The target is the biotin carboxyl carrier protein of acetyl-CoA carboxylase, from Pseudomonadota.

Target sequence: MNRTLIDRLVGLLESSSLSEIEHIVDGTRIRLVKRSGVPATTLPREMPVTASEPKTATKPLTHIIRAGLTGVFYHAPSSDEPPFITLGDVVEEGQPLAIIEAMKMLNVLEADRGGKIVQIYLEDGASVEAGAPLFELQALEVSDV

Starting minibinder sequence: GLQFTKAERRLDRKFKRMNRRFLRLKAQGKLKGLKRFQRAYYQMVKNYVQMLSEVRAKAAANQ

Backbone model:
């Protein structure tokens, strides 16, 4: 029973990926590339991929944690302590990630959701502006260890 | 530098010990199942950072 539902979901995902087709589509029953090198033949014809993307993957669910205020970014609670996190760490909502010093006040930056740290945008001691990206989290898709 | 009262210095030491323990357990993959410790640690970080901000404010006021 679950197989049929999964097959329908796969079909939906593949129609959304029609643009890149042979390149990235495992293709199954995709009507192929829109216009990317395949004219409007009976072949699978998909819209061309946007050149600005790597054109490769369904993007995993990611979330960018941004600065809430302008200040100075620190990875650790003090210069004597190790960083709160490193690349590849799994964090949970509410977990401290960094310190932002603004106007002589220290503010704890916490994760706003759980996930795996896949990108750290700033180095220790860097200036940061409100809204700037700080961390990127990838959702955990596998519930098994 | 920053001058700590006796209570502030005690909190500084307690925080640093807990921080190092937390990070060691994290590196060993042993944090799963330690939810009480993790929450206590998150609160300790907040308490410590608040203390540092207060110490900085006192130092500025003594100018």
């Amino acid at each position: 029973m679950n197989r049929t539902l999964i097959d329908r979901l796969v079909g939906l995902l593949e129609s959304s990926s029609l643009s890149e087709i042979e390149h990235i589509v495992d293709g199954t029953r995709i009507r192929l590339v829109k216009r990317s090198g395949v004219p409007a033949t009976t072949l699978p014809r998909e819209m061309p991929v946007t050149a600005s993307e790597p054109k490769t993957a369904t993007k995993p669910l990611t979330h960018i944690i941004r600065a809430g205020l302008t200040g100075v970014f620190y990875h650790a609670p003090s210069s004597d302590e190790p960083p709160f996190i490193t690349l590849g760490d799994v964090v949970e909502e509410g977990q401290p990630l960094a310190i932002i010093e603004a106007m002589k006040m220290l503010n704890v930056l916490e994760a706003d959701r759980g996930g795996k740290i896949v990108q750290i945008y700033l180095e220790d001691g860097a200036s940061v502006e409100a809204g700037a990206p700080l961390f990127e989290l990838q959702a955990l898709e596998v519930s098994d260890v | 530098g920053l001058q700590f009262t006796k209570a502030e210095r005690r909190l500084d030491r307690k925080f640093k010990r807990m921080n190092r323990r937390f990070l060691r357990l994290k590196a060993q993959g042993k944090l799963k199942g330690l939810k009480r410790f993790q929450r206590a640690y998150y609160q300790m970080v907040k308490n410590y950072v608040q203390m540092l901000s207060e110490v900085r404010a006192k130092a500025a006021a003594n100018q």

All structures and binding effects below were computed rather than measured.

The first trial was the mutant S53Y, and its predicted binding to the target was diminished. Ser53, on the binder's second helix, had rested against the target's Met105 and hydrogen-bonded to the backbone of Leu106. Tyrosine kept the Met105 contact but lost the hydrogen bond, and its ring may have been too bulky for a site so near the target's backbone. The starting design remained the current lead.

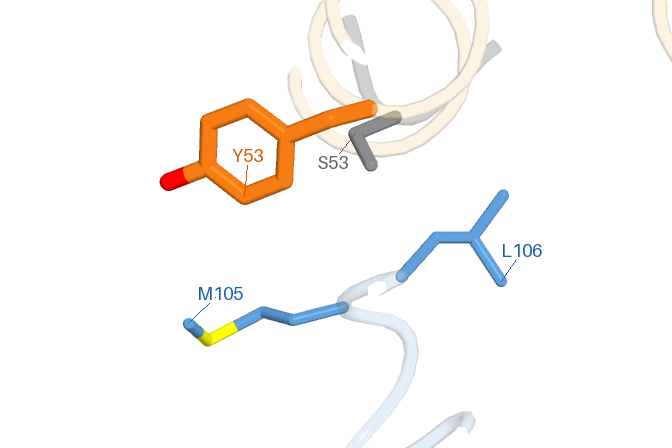
S53Y beside the target's Met105 and Leu106, with the old side chain in gray, the new one in orange and target residues in blue. Each close-up shows one of several predicted models, with close polar atoms joined by dashes; the discussion ignores those that don't recur across predictions.

L23R yielded a binder predicted to grip the target about as firmly as the current lead. Leu23, on the first helix, had lain against the target's Pro82 and Phe84, whereas arginine reached only Pro82. Elsewhere, binder Arg20 lost its salt bridge to target Glu81 while binder Lys35 gained one to target Glu92, so the changes may have offset each other. Leucine stayed.

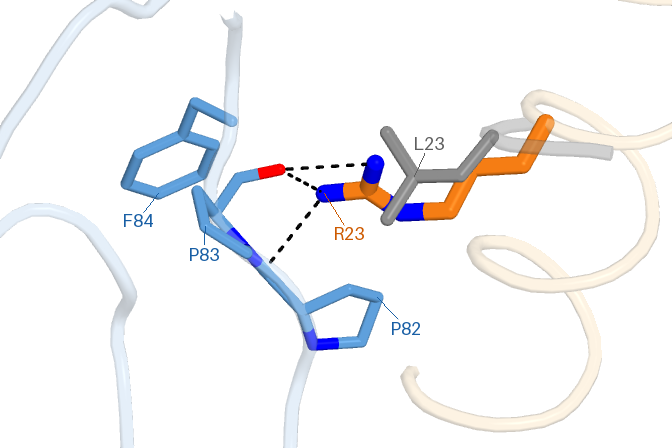
L23R with the target's Pro82, Pro83 and Phe84.

With F15I, the modelled complex seemed more loosely bound. Phe15, on the first helix, had leaned on Pro77 in a target loop, and isoleucine found no steady partner. The binder's Arg20 salt bridge and the hydrogen bond from its Lys26 to the backbone of target Phe84 also disappeared. The shorter, branched side chain probably could not reach the proline as the aromatic ring had, and Phe15 was retained.

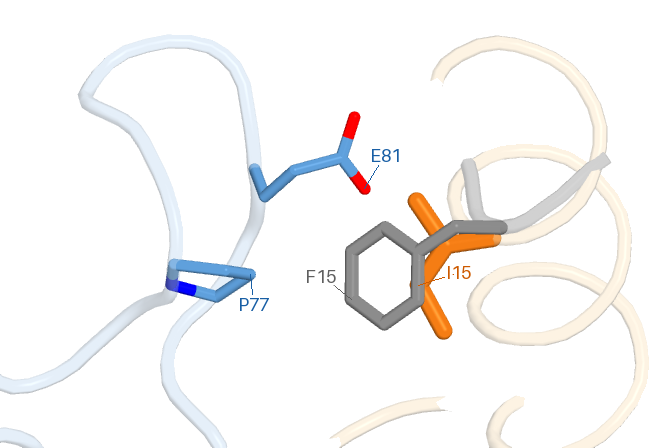
F15I near the target's Pro77 and Glu81.

L23A/Y48L, with one substitution on each helix, was predicted to disfavor binding. Alanine gave up the contacts with the target's Pro82 and Phe84, while Leu48 still touched the target's Pro77, as the tyrosine had. Both substitutions shrank a side chain and may have left less surface buried, but neither was tested alone, so the blame could not be assigned. The pair was dropped.

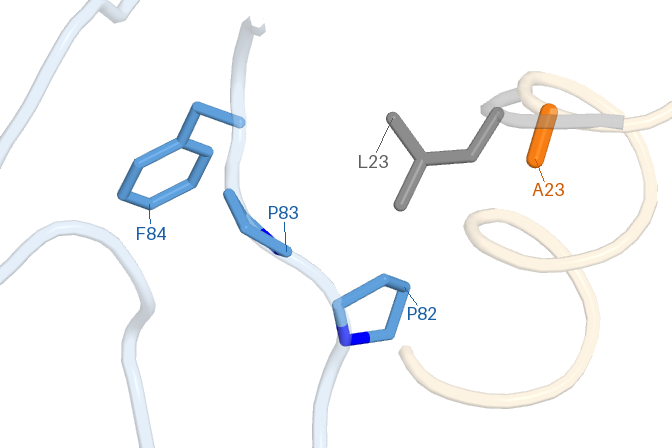
L23A with the target's Pro82, Pro83 and Phe84.

For the mutant F22S/K26F, computed binding was reduced. On the first helix, Lys26 had formed a salt bridge with the target's Asp89 and a hydrogen bond to the backbone of Phe84, while binder Phe22 had only grazed target Gln95. Neither replacement made a steady contact. The binder also shifted, and its Tyr42 lost a hydrogen bond to Gln95. Losing the lysine's polar interactions was a plausible cause, although Phe22 may have helped support the binder's own fold. Neither substitution was kept.

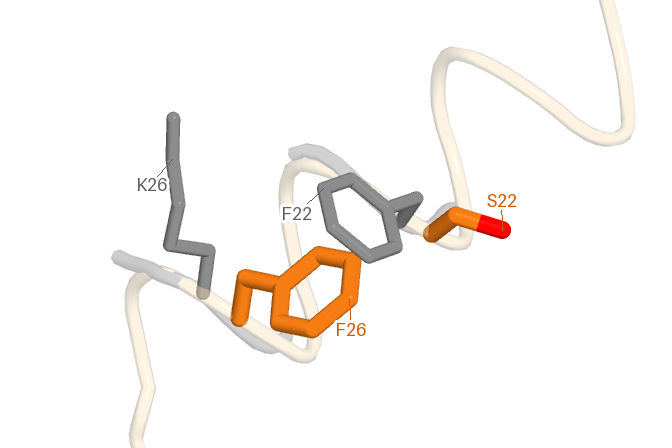
F22S/K26F, with the old binder laid onto the new pose and no target residue near enough to draw.

R56E gave a binder expected to hold the target less firmly than the current lead. Arg56, on the second helix, had paired with the target's Glu101 and lain against Leu106. Glutamate lost both interactions and put a negative charge close to Glu101. Repulsion between the carboxylates was a likely cause, and arginine stayed.

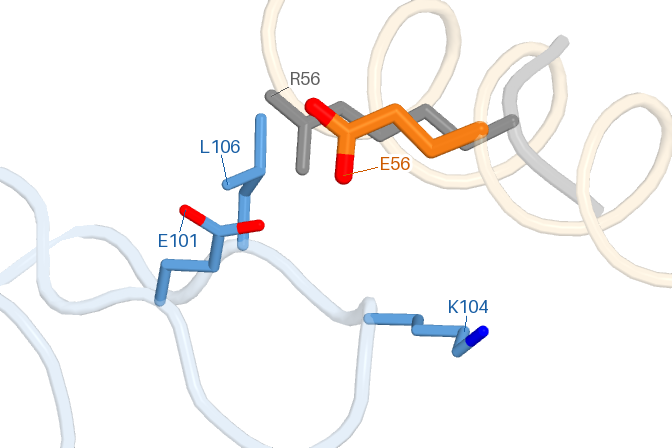
R56E with the target's Glu101, Lys104 and Leu106.

With L23W, the complex appeared less tightly bound in the prediction. Tryptophan kept leucine's contacts with the target's Pro82 and Phe84 and added Pro83. However, the binder lost its Arg20 salt bridge, its Lys26 hydrogen bond and the contact between its Val45 and target Val108. The large ring probably fitted at the expense of the surrounding interface, and it was not carried forward.

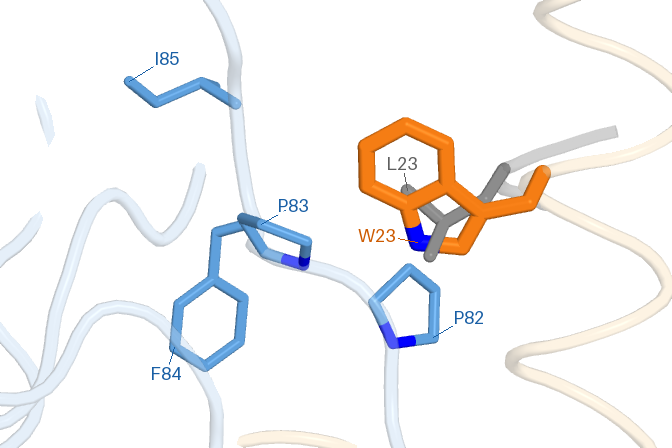
L23W alongside the target's Pro82, Pro83, Phe84 and Ile85.

S53G had a roughly neutral influence on predicted binding. Glycine only brushed the target's Lys104 and Leu106, giving up serine's Met105 contact and backbone hydrogen bond. Since that bond could go at little apparent cost, the earlier tyrosine result more likely reflected bulk than the missing bond alone. The current lead kept Ser53.

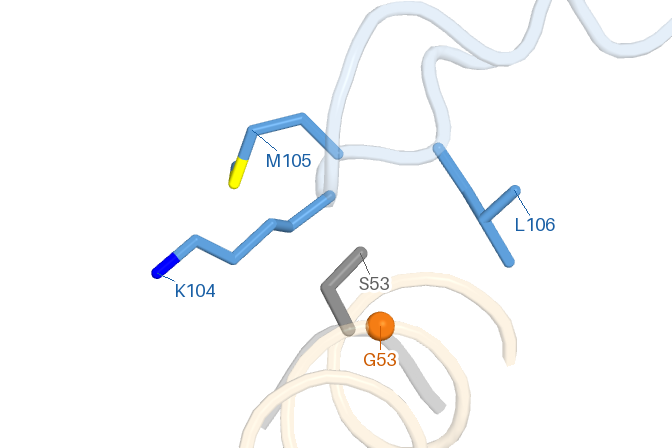
S53G beside the target's Lys104, Met105 and Leu106.

The mutant Q38R showed enhanced binding in the prediction. Gln38, on the second helix, had scarcely reached the target's Glu92, whereas arginine formed a salt bridge with it. A longer, positively charged side chain seemed well suited to this acidic loop residue, and no other contact was lost. The Q38R variant became the current lead.

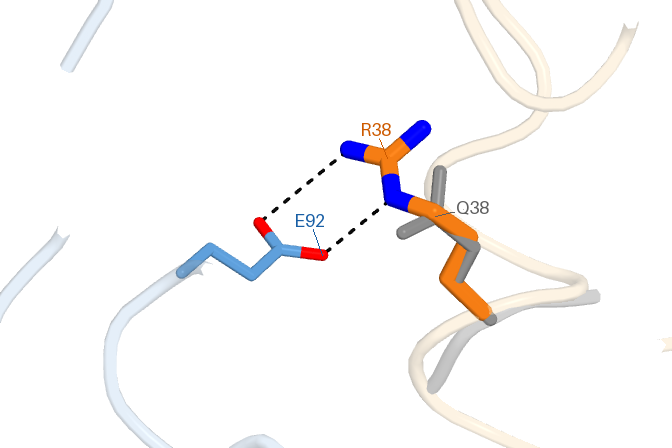
Q38R and the target's Glu92.

R38L produced a binder predicted to grip less firmly than the current lead. The salt bridge to the target's Glu92 gave way to a glancing contact. Leucine, like the original glutamine, carries no charge, which supported the idea that charge pairing was what helped here. Arg38 was retained.

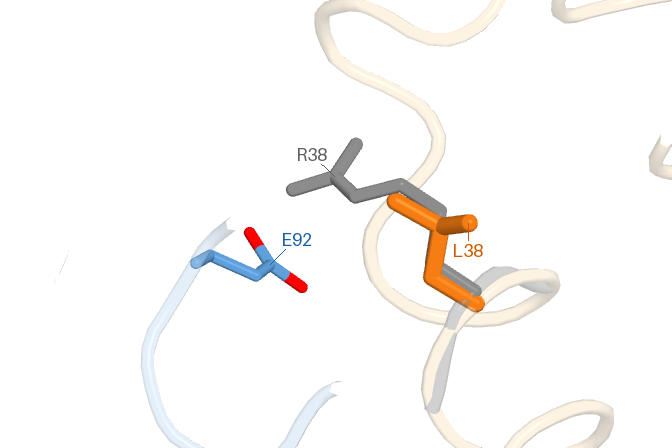
R38L and the target's Glu92.

With L23S, the modelled complex seemed about as tightly bound. In the current lead, Leu23 rested only on the target's Pro82. Serine made just a faint contact there, while binder Phe15 picked up target Glu81. This tolerance of a small residue hinted that Y48L had contributed to the earlier L23A/Y48L result, although the backgrounds differed. Leucine stayed.

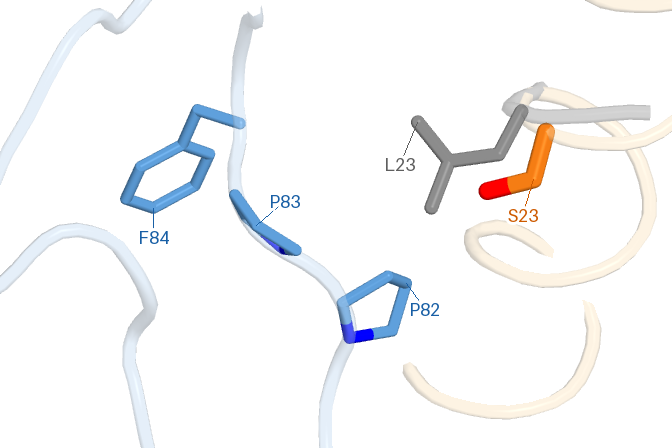
L23S with the target's Pro82, Pro83 and Phe84.

R20N, on the first helix, neither favored nor disfavored computed binding appreciably. Arginine had formed a salt bridge with the target's Glu81 and a hydrogen bond to the backbone of Asp80, and asparagine made no lasting contact. New contacts from binder Phe15 to target Glu81 and from binder Leu52 to target Pro77 may have compensated, or the salt bridge may have been worth little. Arg20 remained.

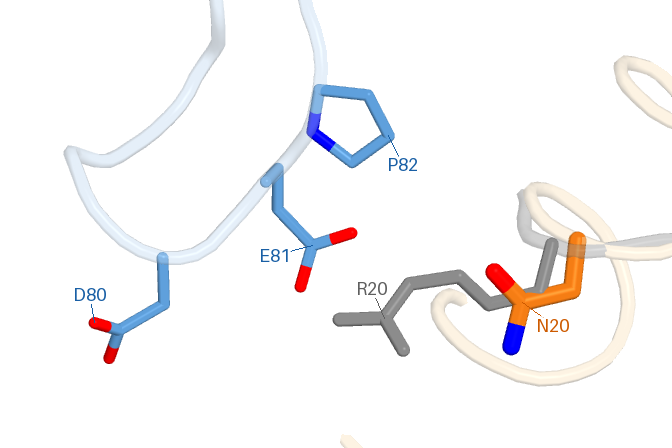
R20N near the target's Asp80, Glu81 and Pro82.

For the mutant N19H, predicted binding was enhanced. Asn19, on the first helix, had offered just a hydrogen bond to the target's Glu81. Histidine nestled against the target's Pro77, Glu81 and Phe84 and hydrogen-bonded to the backbone of Pro82. Its ring probably suited this proline-rich loop by combining a flat packing surface with polar nitrogens. N19H joined Q38R in the current lead.

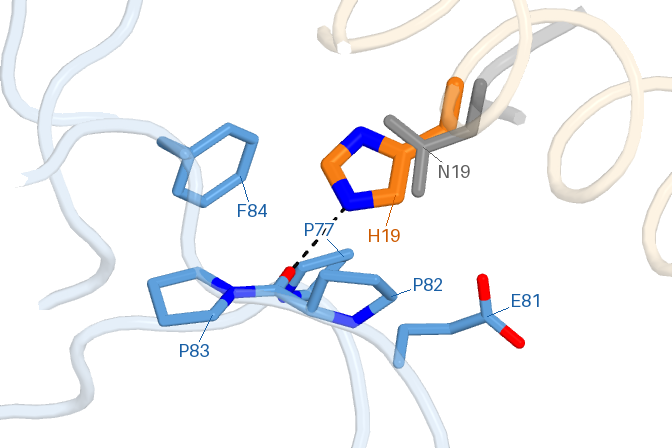
N19H with the target's Pro77, Glu81, Pro82, Pro83 and Phe84.

R56L yielded a binder expected to hold on about as firmly as the current lead. Leucine kept the contact with target Leu106 but lost the Glu101 salt bridge, and binder Ser53 came away from target Met105. Set beside R56E, this suggested that the position could do without a positive charge but tolerated a negative one poorly. The substitution was not adopted.

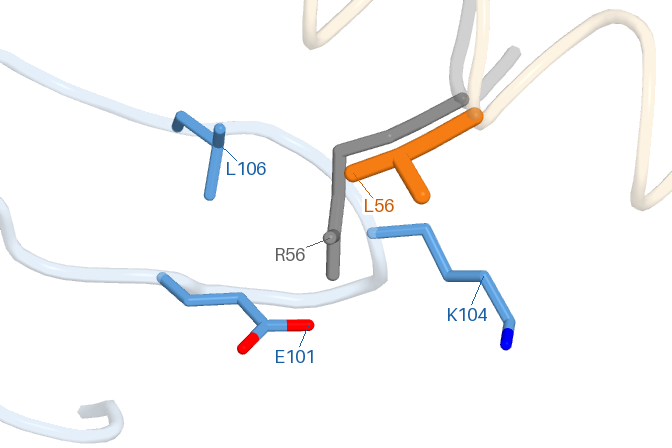
R56L with the target's Glu101, Lys104 and Leu106.

With V49M/S53N, both on the second helix, the computed complex seemed more tightly bound. Methionine kept valine's contacts with the target's strand residues Ile99, Leu106 and Val108 and also reached Pro77. Asparagine preserved serine's Met105 contact and its hydrogen bond to the Leu106 backbone, and added packing against Leu106. Each longer side chain may have filled spare room, but this trial could not separate them. Both entered the current lead.

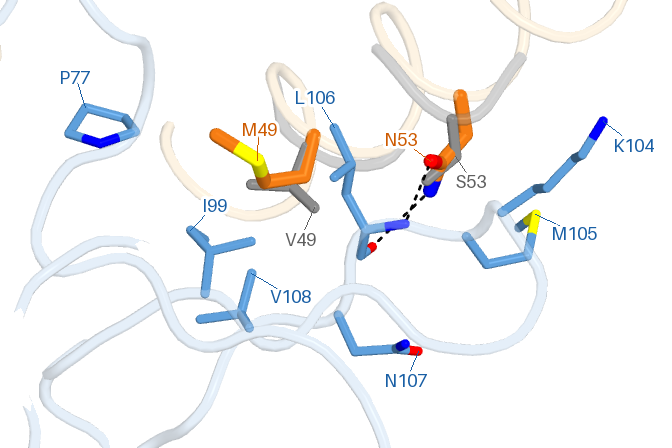
V49M/S53N among target residues including Pro77, Ile99, Met105, Leu106 and Val108.

R56M had an essentially neutral effect on predicted binding. In the current lead, Arg56 hydrogen-bonded to the backbone of the target's Lys104 as well as pairing with Glu101. Methionine lost both interactions and kept only the contact with Leu106. As with leucine, a nonpolar side chain against that residue appeared to be enough. Arginine stayed.

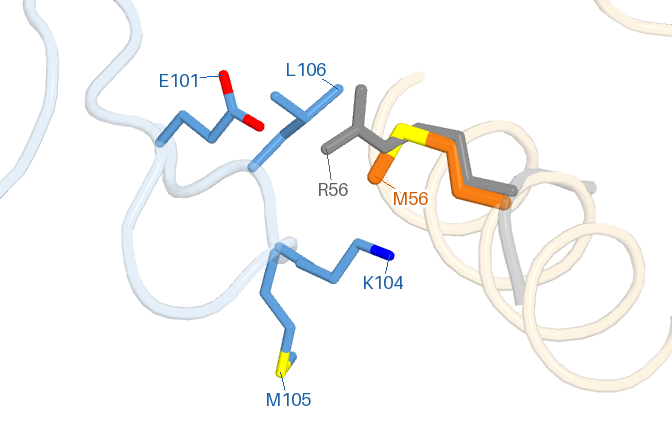
R56M with the target's Glu101, Lys104, Met105 and Leu106.

In the mutant M49V/R56M, computed binding was preserved. Valine still touched the target's Leu106 and Val108 but lost Pro77 and Ile99, while Met56 lay against the target's Lys104 and Leu106 without arginine's polar bonds. Because R56M alone had been neutral, Met49 seemed dispensable in this background. That pointed toward Asn53 as a source of the earlier gain, though S53N was never tested by itself. The current lead was unchanged.

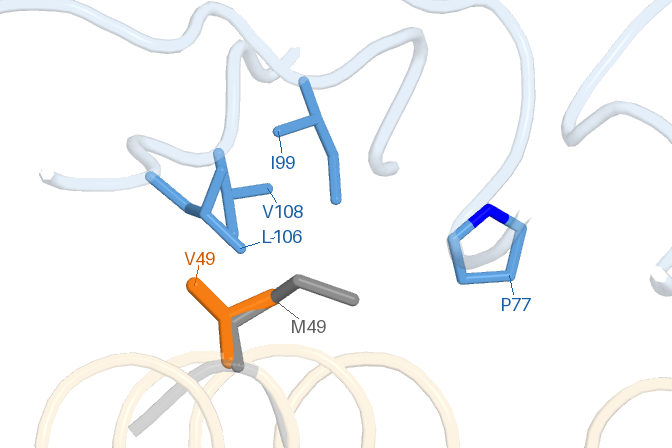
M49V with the target's Pro77, Ile99, Leu106 and Val108.

V45Y gave a binder predicted to grip the target far less firmly than the current lead. Val45, on the second helix, had sat against the target's Phe84, Pro96 and Val108. Tyrosine touched the same residues, so the contacts alone did not explain the large drop. One possibility was that a big ring with a polar hydroxyl fitted poorly in a snug hydrophobic site. Valine was kept.

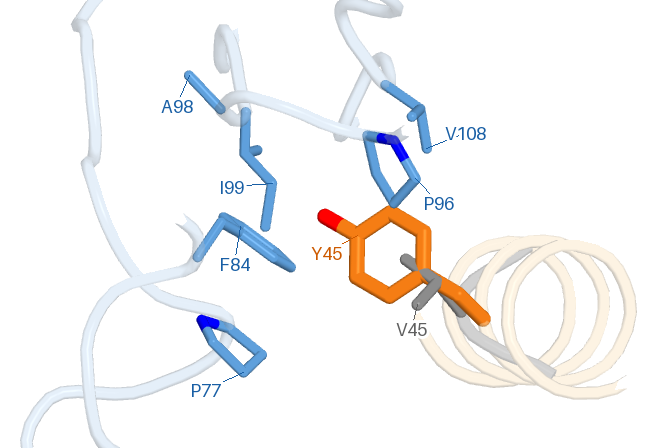
V45Y among target residues including Phe84, Pro96 and Val108.

The best design overall was N19H/Q38R/V49M/S53N. It was predicted to bind far better than the starting design, and its interface was modelled with confidence.

Final sequence: GLQFTKAERRLDRKFKRMHRRFLRLKAQGKLKGLKRFRRAYYQMVKNYMQMLNEVRAKAAANQ

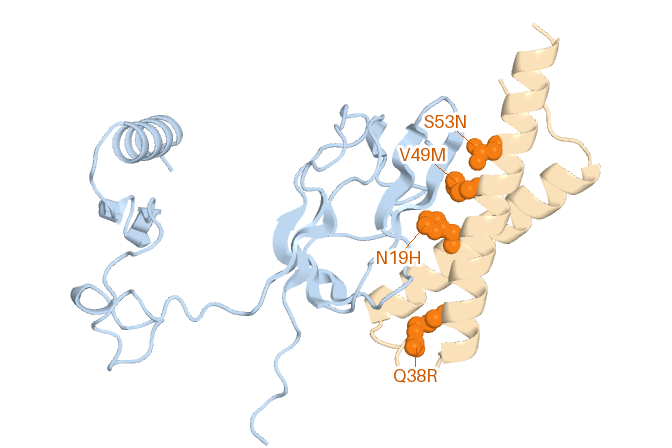
The whole final complex, with the target in pale blue, the binder in pale orange and the side chains that differ from the start as orange spheres.

Taken together, the predictions favored a binder with well-sized side chains on the target's hydrophobic surface and positive charges near its acidic residues. On the binder's second helix, that meant a compact valine at 45 against the target's Phe84, Pro96 and Val108, and an arginine at 38 to pair with Glu92. Methionine at 49 with asparagine at 53 suited the strand surface around the target's Leu106, though valine at 49 also appeared acceptable. Binder Tyr42, beside the target's Glu92 and Gln95, and binder Lys46, paired with Glu110, were part of the interface but were never varied.

On the first helix, the predictions favored rings against the target's proline-rich loop: phenylalanine at 15 on Pro77, and histidine at 19, which also bonded to the loop's backbone. Lysine at 26, facing the target's Asp89, looked worth keeping, although it was only changed as part of a pair. Binder positions 20, 23 and 56 were more forgiving, and the salt bridges at 20 and 56 could each be lost with little predicted cost.

The substitutions to avoid were tyrosine at 45 above all, then bulky aromatics at 23 or 53, isoleucine in place of the ring at 15, an uncharged residue at 38, and a negative charge at 56 next to the target's Glu101.